# A minibinder against an ArsR family regulator

An isoleucine stands out on the helical surface of this target, a bacterial ArsR family transcriptional regulator: two binder helices close around it, with a lysine and an arginine nearby.

Target sequence: MNQEICQVNLIHEECVAAAQQQMPQLATIEQLATVYKLLGEPSRLKIMLSLRTCEMCVCDLAAMLDSTPSAISHQLKLLRISGLVQSRKKGKMVYYSLAKNSVQQMLLEGLNYAVEKKA

Starting 85-residue minibinder: SRRREIMKAAIAAAIGEMPELNSVSPETMEEIILVLSFHGQDIIEESSPSTSDAEIDRLISNRAKAVLREYIEEVRAEEAAEAAQ

Backbone model:
Amino acid sequence: MNQEICQVNLIHEECVAAAQQQMPQLATIEQLATVYKLLGEPSRLKIMLSLRTCEMCVCDLAAMLDSTPSAISHQLKLLRISGLVQSRKKGKMVYYSLAKNSVQQMLLEGLNYAVEKKA
Amino acid sequence: SRRREIMKAAIAAAIGEMPELNSVSPETMEEIILVLSFHGQDIIEESSPSTSDAEIDRLISNRAKAVLREYIEEVRAEEAAEAAQ
Repeated sequence: MNQEICQVNLIHEECVAAAQQQMPQLATIEQLATVYKLLGEPSRLKIMLSLRTCEMCVCDLAAMLDSTPSAISHQLKLLRISGLVQSRKKGKMVYYSLAKNSVQQMLLEGLNYAVEKKA
Repeated sequence: SRRREIMKAAIAAAIGEMPELNSVSPETMEEIILVLSFHGQDIIEESSPSTSDAEIDRLISNRAKAVLREYIEEVRAEEAAEAAQ
């Protein structure tokens, strides 16, 4: 009759032990959470996704995203000091790209997940 | 945890040492703190459990100040380039 009380005495001990063994250190978990927070801002994410395609300067990104160079430059400063984006100077132009292949892969997998939910 | 509180204090102190940051918006400051937290958490992850609280504080303070200087230098370079036009 009243079977809504959770029966929490049953755990799958082998599965729990395996999960515990695979669990990263707390510091690694916090770092991952911070990366997701940095990526979870839409304007920042749009910039990151644009940079998957090719190297771009501030003006390229402003045109691509129908935004101001000032707004783009602000986000690029934060992305660069975070280590997610890198820059190089070519003449008087500064070009931006994703800093690591792992950043590229993280963006791709997130996009794949979002697209798959529409199916 | 104790190390997370050390990180928060080190970050706050580093920001407080940089008067150039007094003009940033609250939104920009929140984002700067997030970036500094990323670096501070990286240091905690790299450190041995036996690393002293004082050493953790020193490592995070030094990294936070280096990141903040880089941010400030980039802002100044942008302002100088605009003034030269």

That isoleucine is target I81. Binder helix 2 crosses the site, while helix 3 lies along target K77 and R80. All structures and outcomes here are computed predictions, not laboratory measurements. Each variant changes the binder and is compared with the baseline, the best design so far.

## The charged rim and the nonpolar center

Which way does binding move with E31W+E70Y? Binder E31 forms a salt bridge with target R44 and touches L78, while binder E70 pairs with target R80. The prediction points downward. No reliable bound structure emerges. Trading two salt bridges for bulky rings is a plausible cause, but neither change is tested alone.

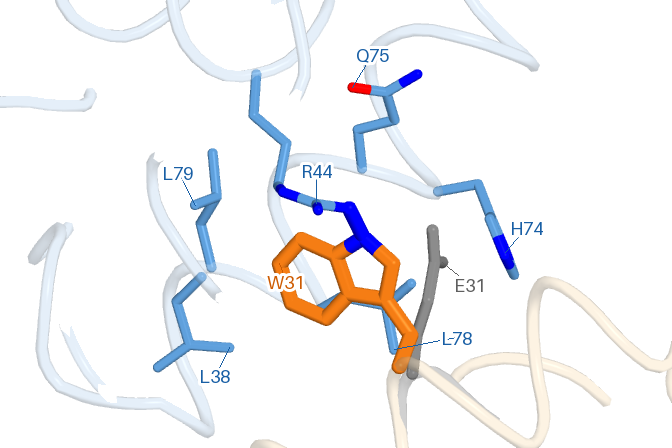
E31W near target R44, H74 and L78, with the old side chain gray, the new one orange and target residues blue. Each close-up shows one of several predicted models, with close polar atoms joined by dashes; some don't hold up in repeat predictions, and the text doesn't count them.

Is F38L+E78D an improvement? Binder F38 rests against target Q31, T34 and V35; binder E78 hydrogen-bonds to target S73 and pairs with K77. Yes, predicted binding improves, and both changes enter the baseline. The leucine touches target T34, V35 and S82, and the aspartate keeps both polar links. Either smaller side chain may fit better.

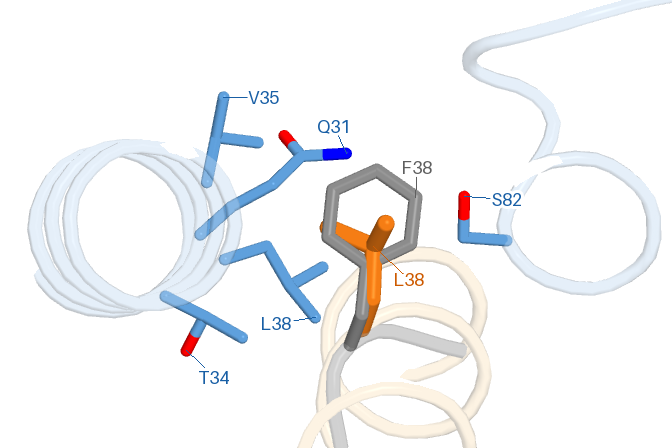
F38L among target Q31, T34, V35 and S82.

Is D78A predicted to bind more strongly? Binder D78 links target S73 and K77. No, it appears to bind far more weakly. The model cannot place the binder with confidence. Alanine offers neither a hydrogen bond nor a charge, suggesting that the carboxylate anchors this end of helix 3.

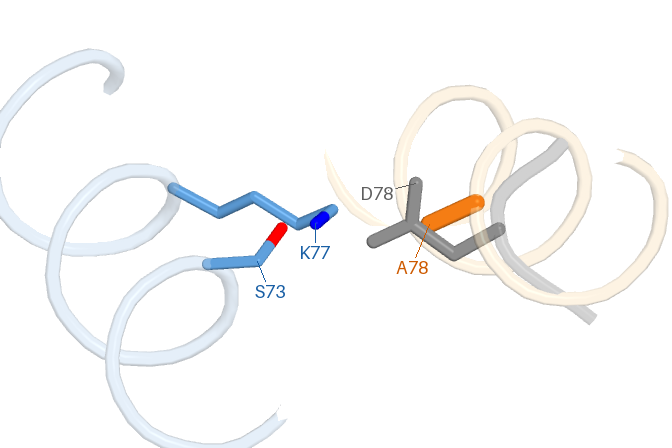
D78A beside target S73 and K77.

Would L38Q hurt the binder's grip? Binder L38 sits against target T34, V35 and S82. Yes, it is expected to weaken binding greatly. There is no trustworthy pose to inspect, but a polar amide probably suits this largely nonpolar patch poorly.

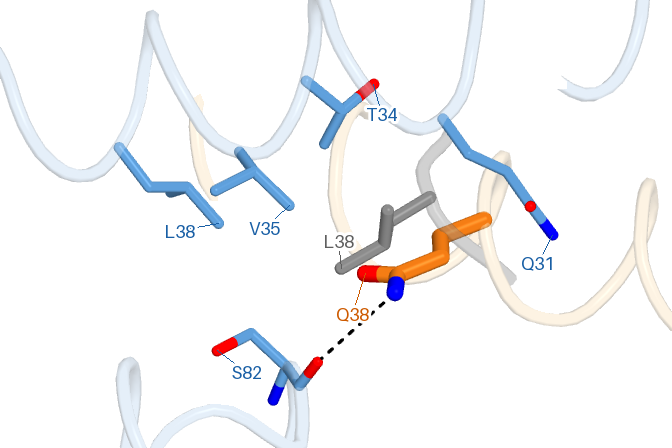
L38Q facing target T34, V35 and S82.

If the baseline acquires E74L, where does binding go? Binder E74 touches target K77 and forms a salt bridge with R80. Most likely upward, by the prediction, and the change is kept. Leucine lies against both target residues. Lysine and arginine have long hydrocarbon stems, and covering them may be worth more than an exposed charge pair.

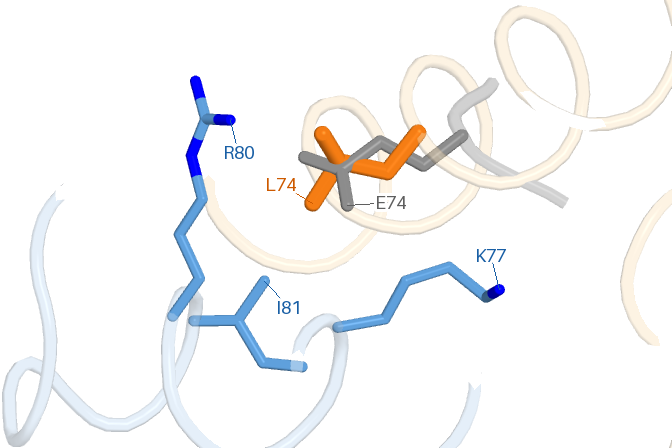
E74L alongside target K77, R80 and I81.

In which direction does Q41F+D78L shift binding? Binder Q41 touches target E30 and Q31 and hydrogen-bonds to T34; binder D78 holds target S73 and K77. Computed binding falls steeply. The binder's placement becomes uncertain. Given D78A, losing the carboxylate could be enough, so the effect of Q41F remains unknown.

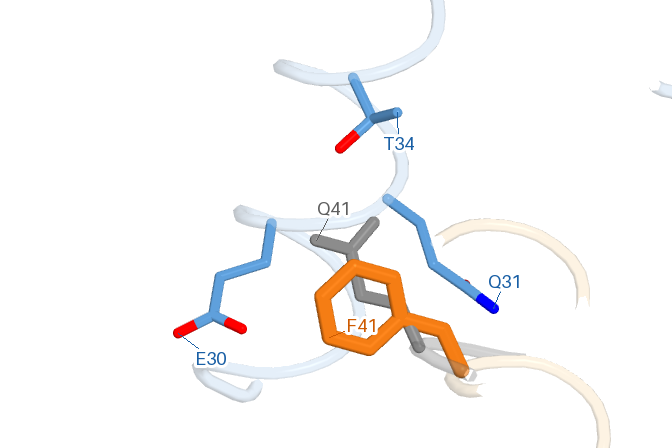
Q41F near target E30, Q31 and T34.

## Around target K77, R80 and I81

Does V75H improve on the baseline? Binder V75 leans on target K77. No, the model predicts a regression. Histidine only grazes the lysine, so compact, nonpolar valine probably fits its stem better.

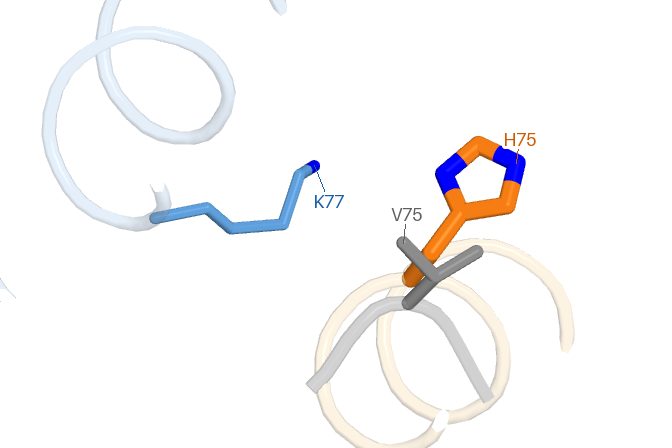
V75H next to target K77.

Should H39D bind more tightly? Binder H39 hydrogen-bonds to the backbone of target I81. No, predicted binding is much weaker. Aspartate finds no lasting partner, and binder L38 loses target S82, although binder R4 gains contact with target E30. Histidine probably donates its hydrogen bond to a backbone carbonyl, which a charged aspartate cannot do.

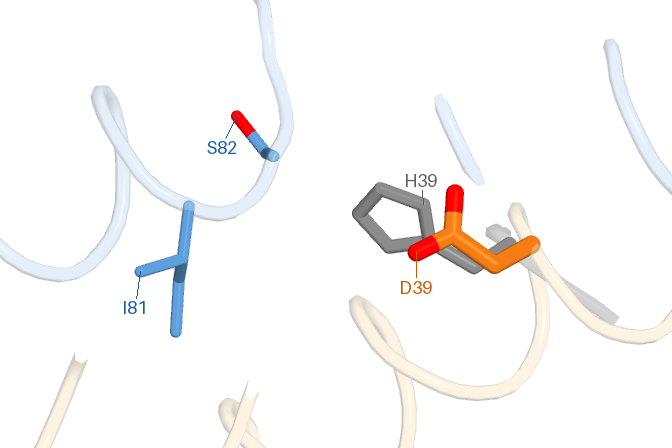
H39D beside target I81 and S82.

Would R4L+E70K loosen the binder's hold? Binder R4, on helix 1, scarcely reaches target E30; binder E70 pairs with target R80 and touches I81. No, binding is expected to hold steady, and the baseline stays. The leucine meets target L26 and E30, while the lysine keeps target I81 but brings positive charge near R80. Either a gain offsets a loss, or neither change matters much.

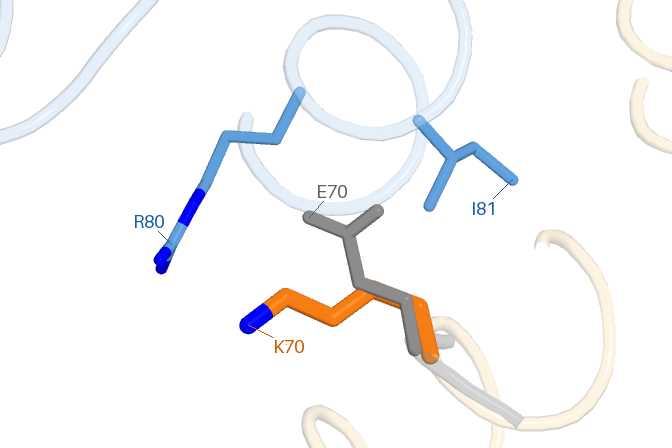
E70K near target R80 and I81.

Where would L74P take binding? Binder L74 covers target K77 and R80. Far downward, the model suggests. Proline hardly reaches target R80, and the binder shifts. Some new contacts form, but binder L34, L38 and Q41 lose target L38, S82 and E30, respectively. Proline lacks the backbone NH that a helix needs, so it probably distorts helix 3.

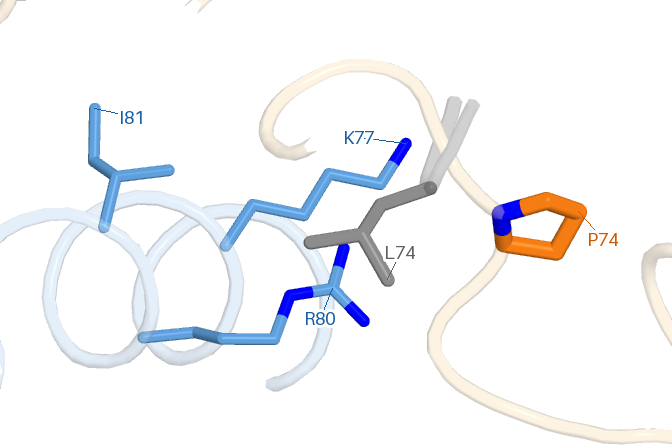
L74P by target K77, R80 and I81.

## Along binder helix 2

Which way does L34R move binding? Binder L34 nestles among target T34, K37 and L38. Modelled binding goes down. Arginine keeps target K37 and L38 but loses T34, while binder R4 picks up target E30. A positive charge probably sits poorly beside a lysine and a leucine.

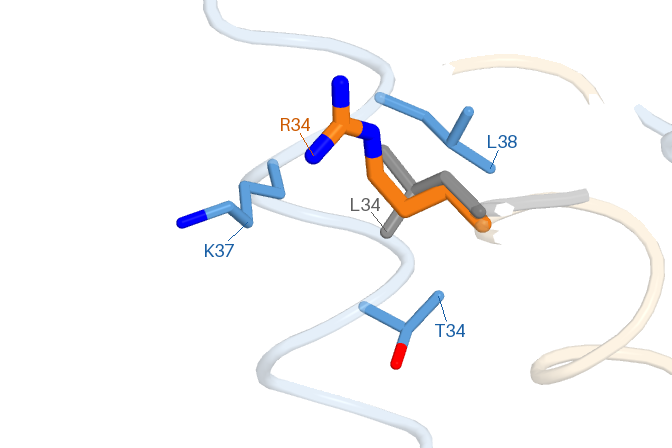
L34R among target T34, K37 and L38.

Is the opposite charge, L34E, an improvement? The leucine it replaces again touches target T34, K37 and L38. No, predicted binding declines. Glutamate forms a salt bridge with target K37 but gives up the other two contacts; elsewhere, binder I44 reaches target A27. Since both charges lose ground, nonpolar packing seems to be what counts here.

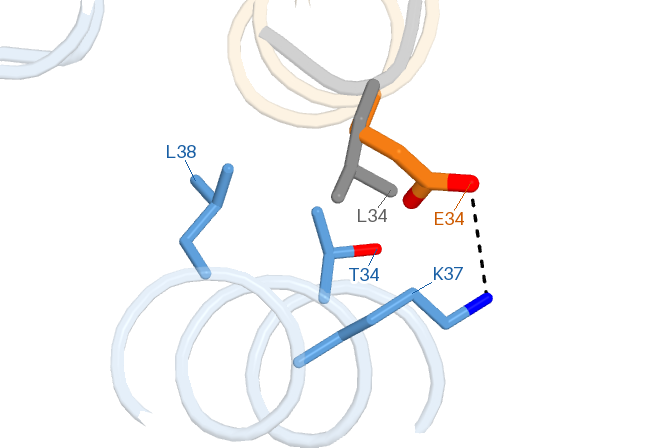
L34E facing target T34, K37 and L38.

Is T28Q+E31I predicted to strengthen binding? Binder T28 touches target H74, and binder E31 pairs with target R44 while resting on L78. No, it appears far weaker in the model. Glutamine adds a hydrogen bond to target H74, isoleucine contacts R44 and L78, and further contacts appear elsewhere. The lost salt bridge is the likeliest cause, consistent with E31W+E70Y, though no variant isolates it.

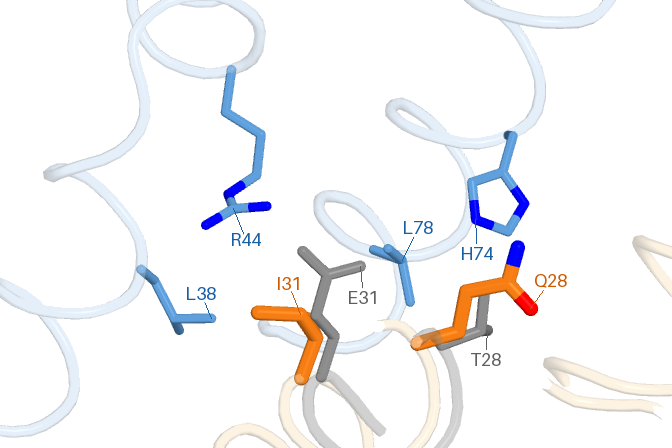
T28Q+E31I near target R44, H74 and L78.

Would L38N hurt the grip? Binder L38 fills the space by target T34, V35 and S82. Yes, predicted binding weakens sharply. Asparagine only brushes these residues and target Q31, and binder L34 loses target T34. As with glutamine, an amide seems a poor substitute for hydrocarbon here.

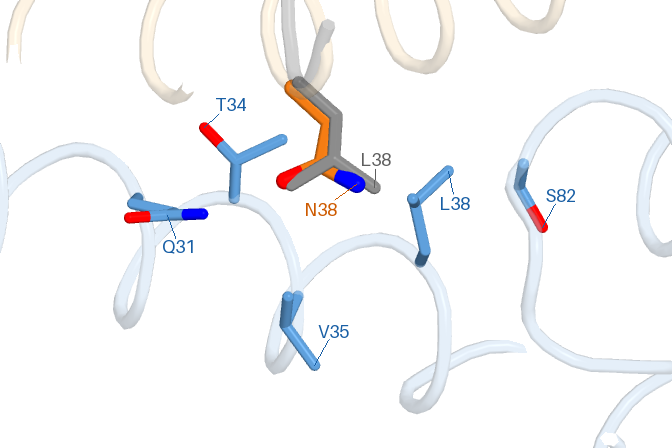
L38N among target Q31, T34, V35 and S82.

If the baseline takes on L38M+E70A, which way does binding go? Binder L38 contacts target T34, V35 and S82, and binder E70 engages target R80 and I81. Downward, the prediction suggests. Methionine trades target T34 for L84, while alanine loses the salt bridge and barely reaches target I81. Binder R4 and Q41 gain contacts, apparently without compensating. Either change could be responsible.

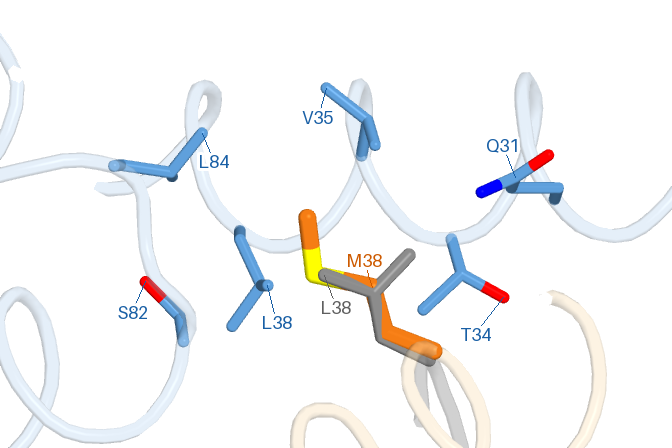
L38M near target T34, V35, S82 and L84.

In which direction does E45A move binding? Binder E45 hydrogen-bonds to target T28. Predicted binding rises, and the change joins the baseline. Alanine gives up that bond and sits against target A27. The contacts alone do not explain the gain, though alanine favors helices and may fit this edge more easily.

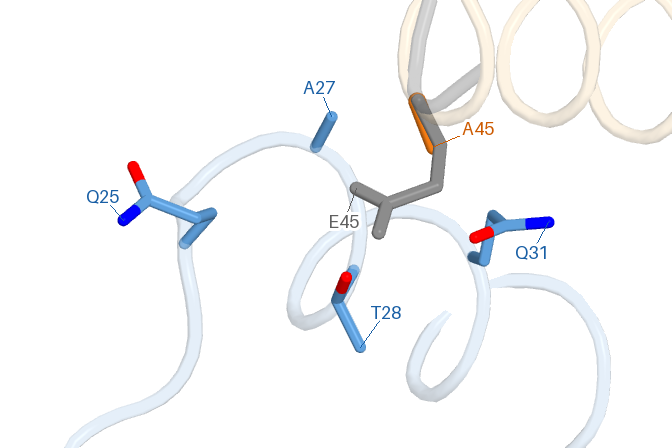
E45A beside target A27, T28 and Q31.

## The whole interface

The best design carries F38L+E45A+E74L+E78D. Its interface is modelled with confidence, and it is predicted to bind far better than the start.

Final sequence: SRRREIMKAAIAAAIGEMPELNSVSPETMEEIILVLSLHGQDIIAESSPSTSDAEIDRLISNRAKAVLREYIELVRADEAAEAAQ

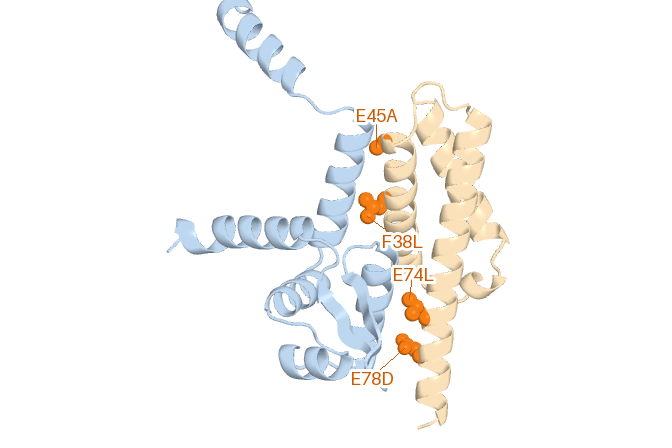
The final complex, with the target pale blue, the binder pale orange and side chains that differ from the start as orange spheres.

On binder helix 2, the predictions favor leucines at 34 and 38 for the patch around target T34, V35 and L38. They also favor histidine at binder 39 for the backbone of target I81, a small alanine at binder 45 and, less certainly, glutamate at binder 31 opposite target R44.

On helix 3, they favor nonpolar L74 and V75 along the stem of target K77, with binder D78 meeting that lysine's charge and target S73. The value of the salt bridge at binder 70 remains unsettled.

The changes to avoid in the binder are a charge at 34, an amide at 38, aspartate at 39, proline at 74, histidine at 75 and loss of the carboxylate at 78.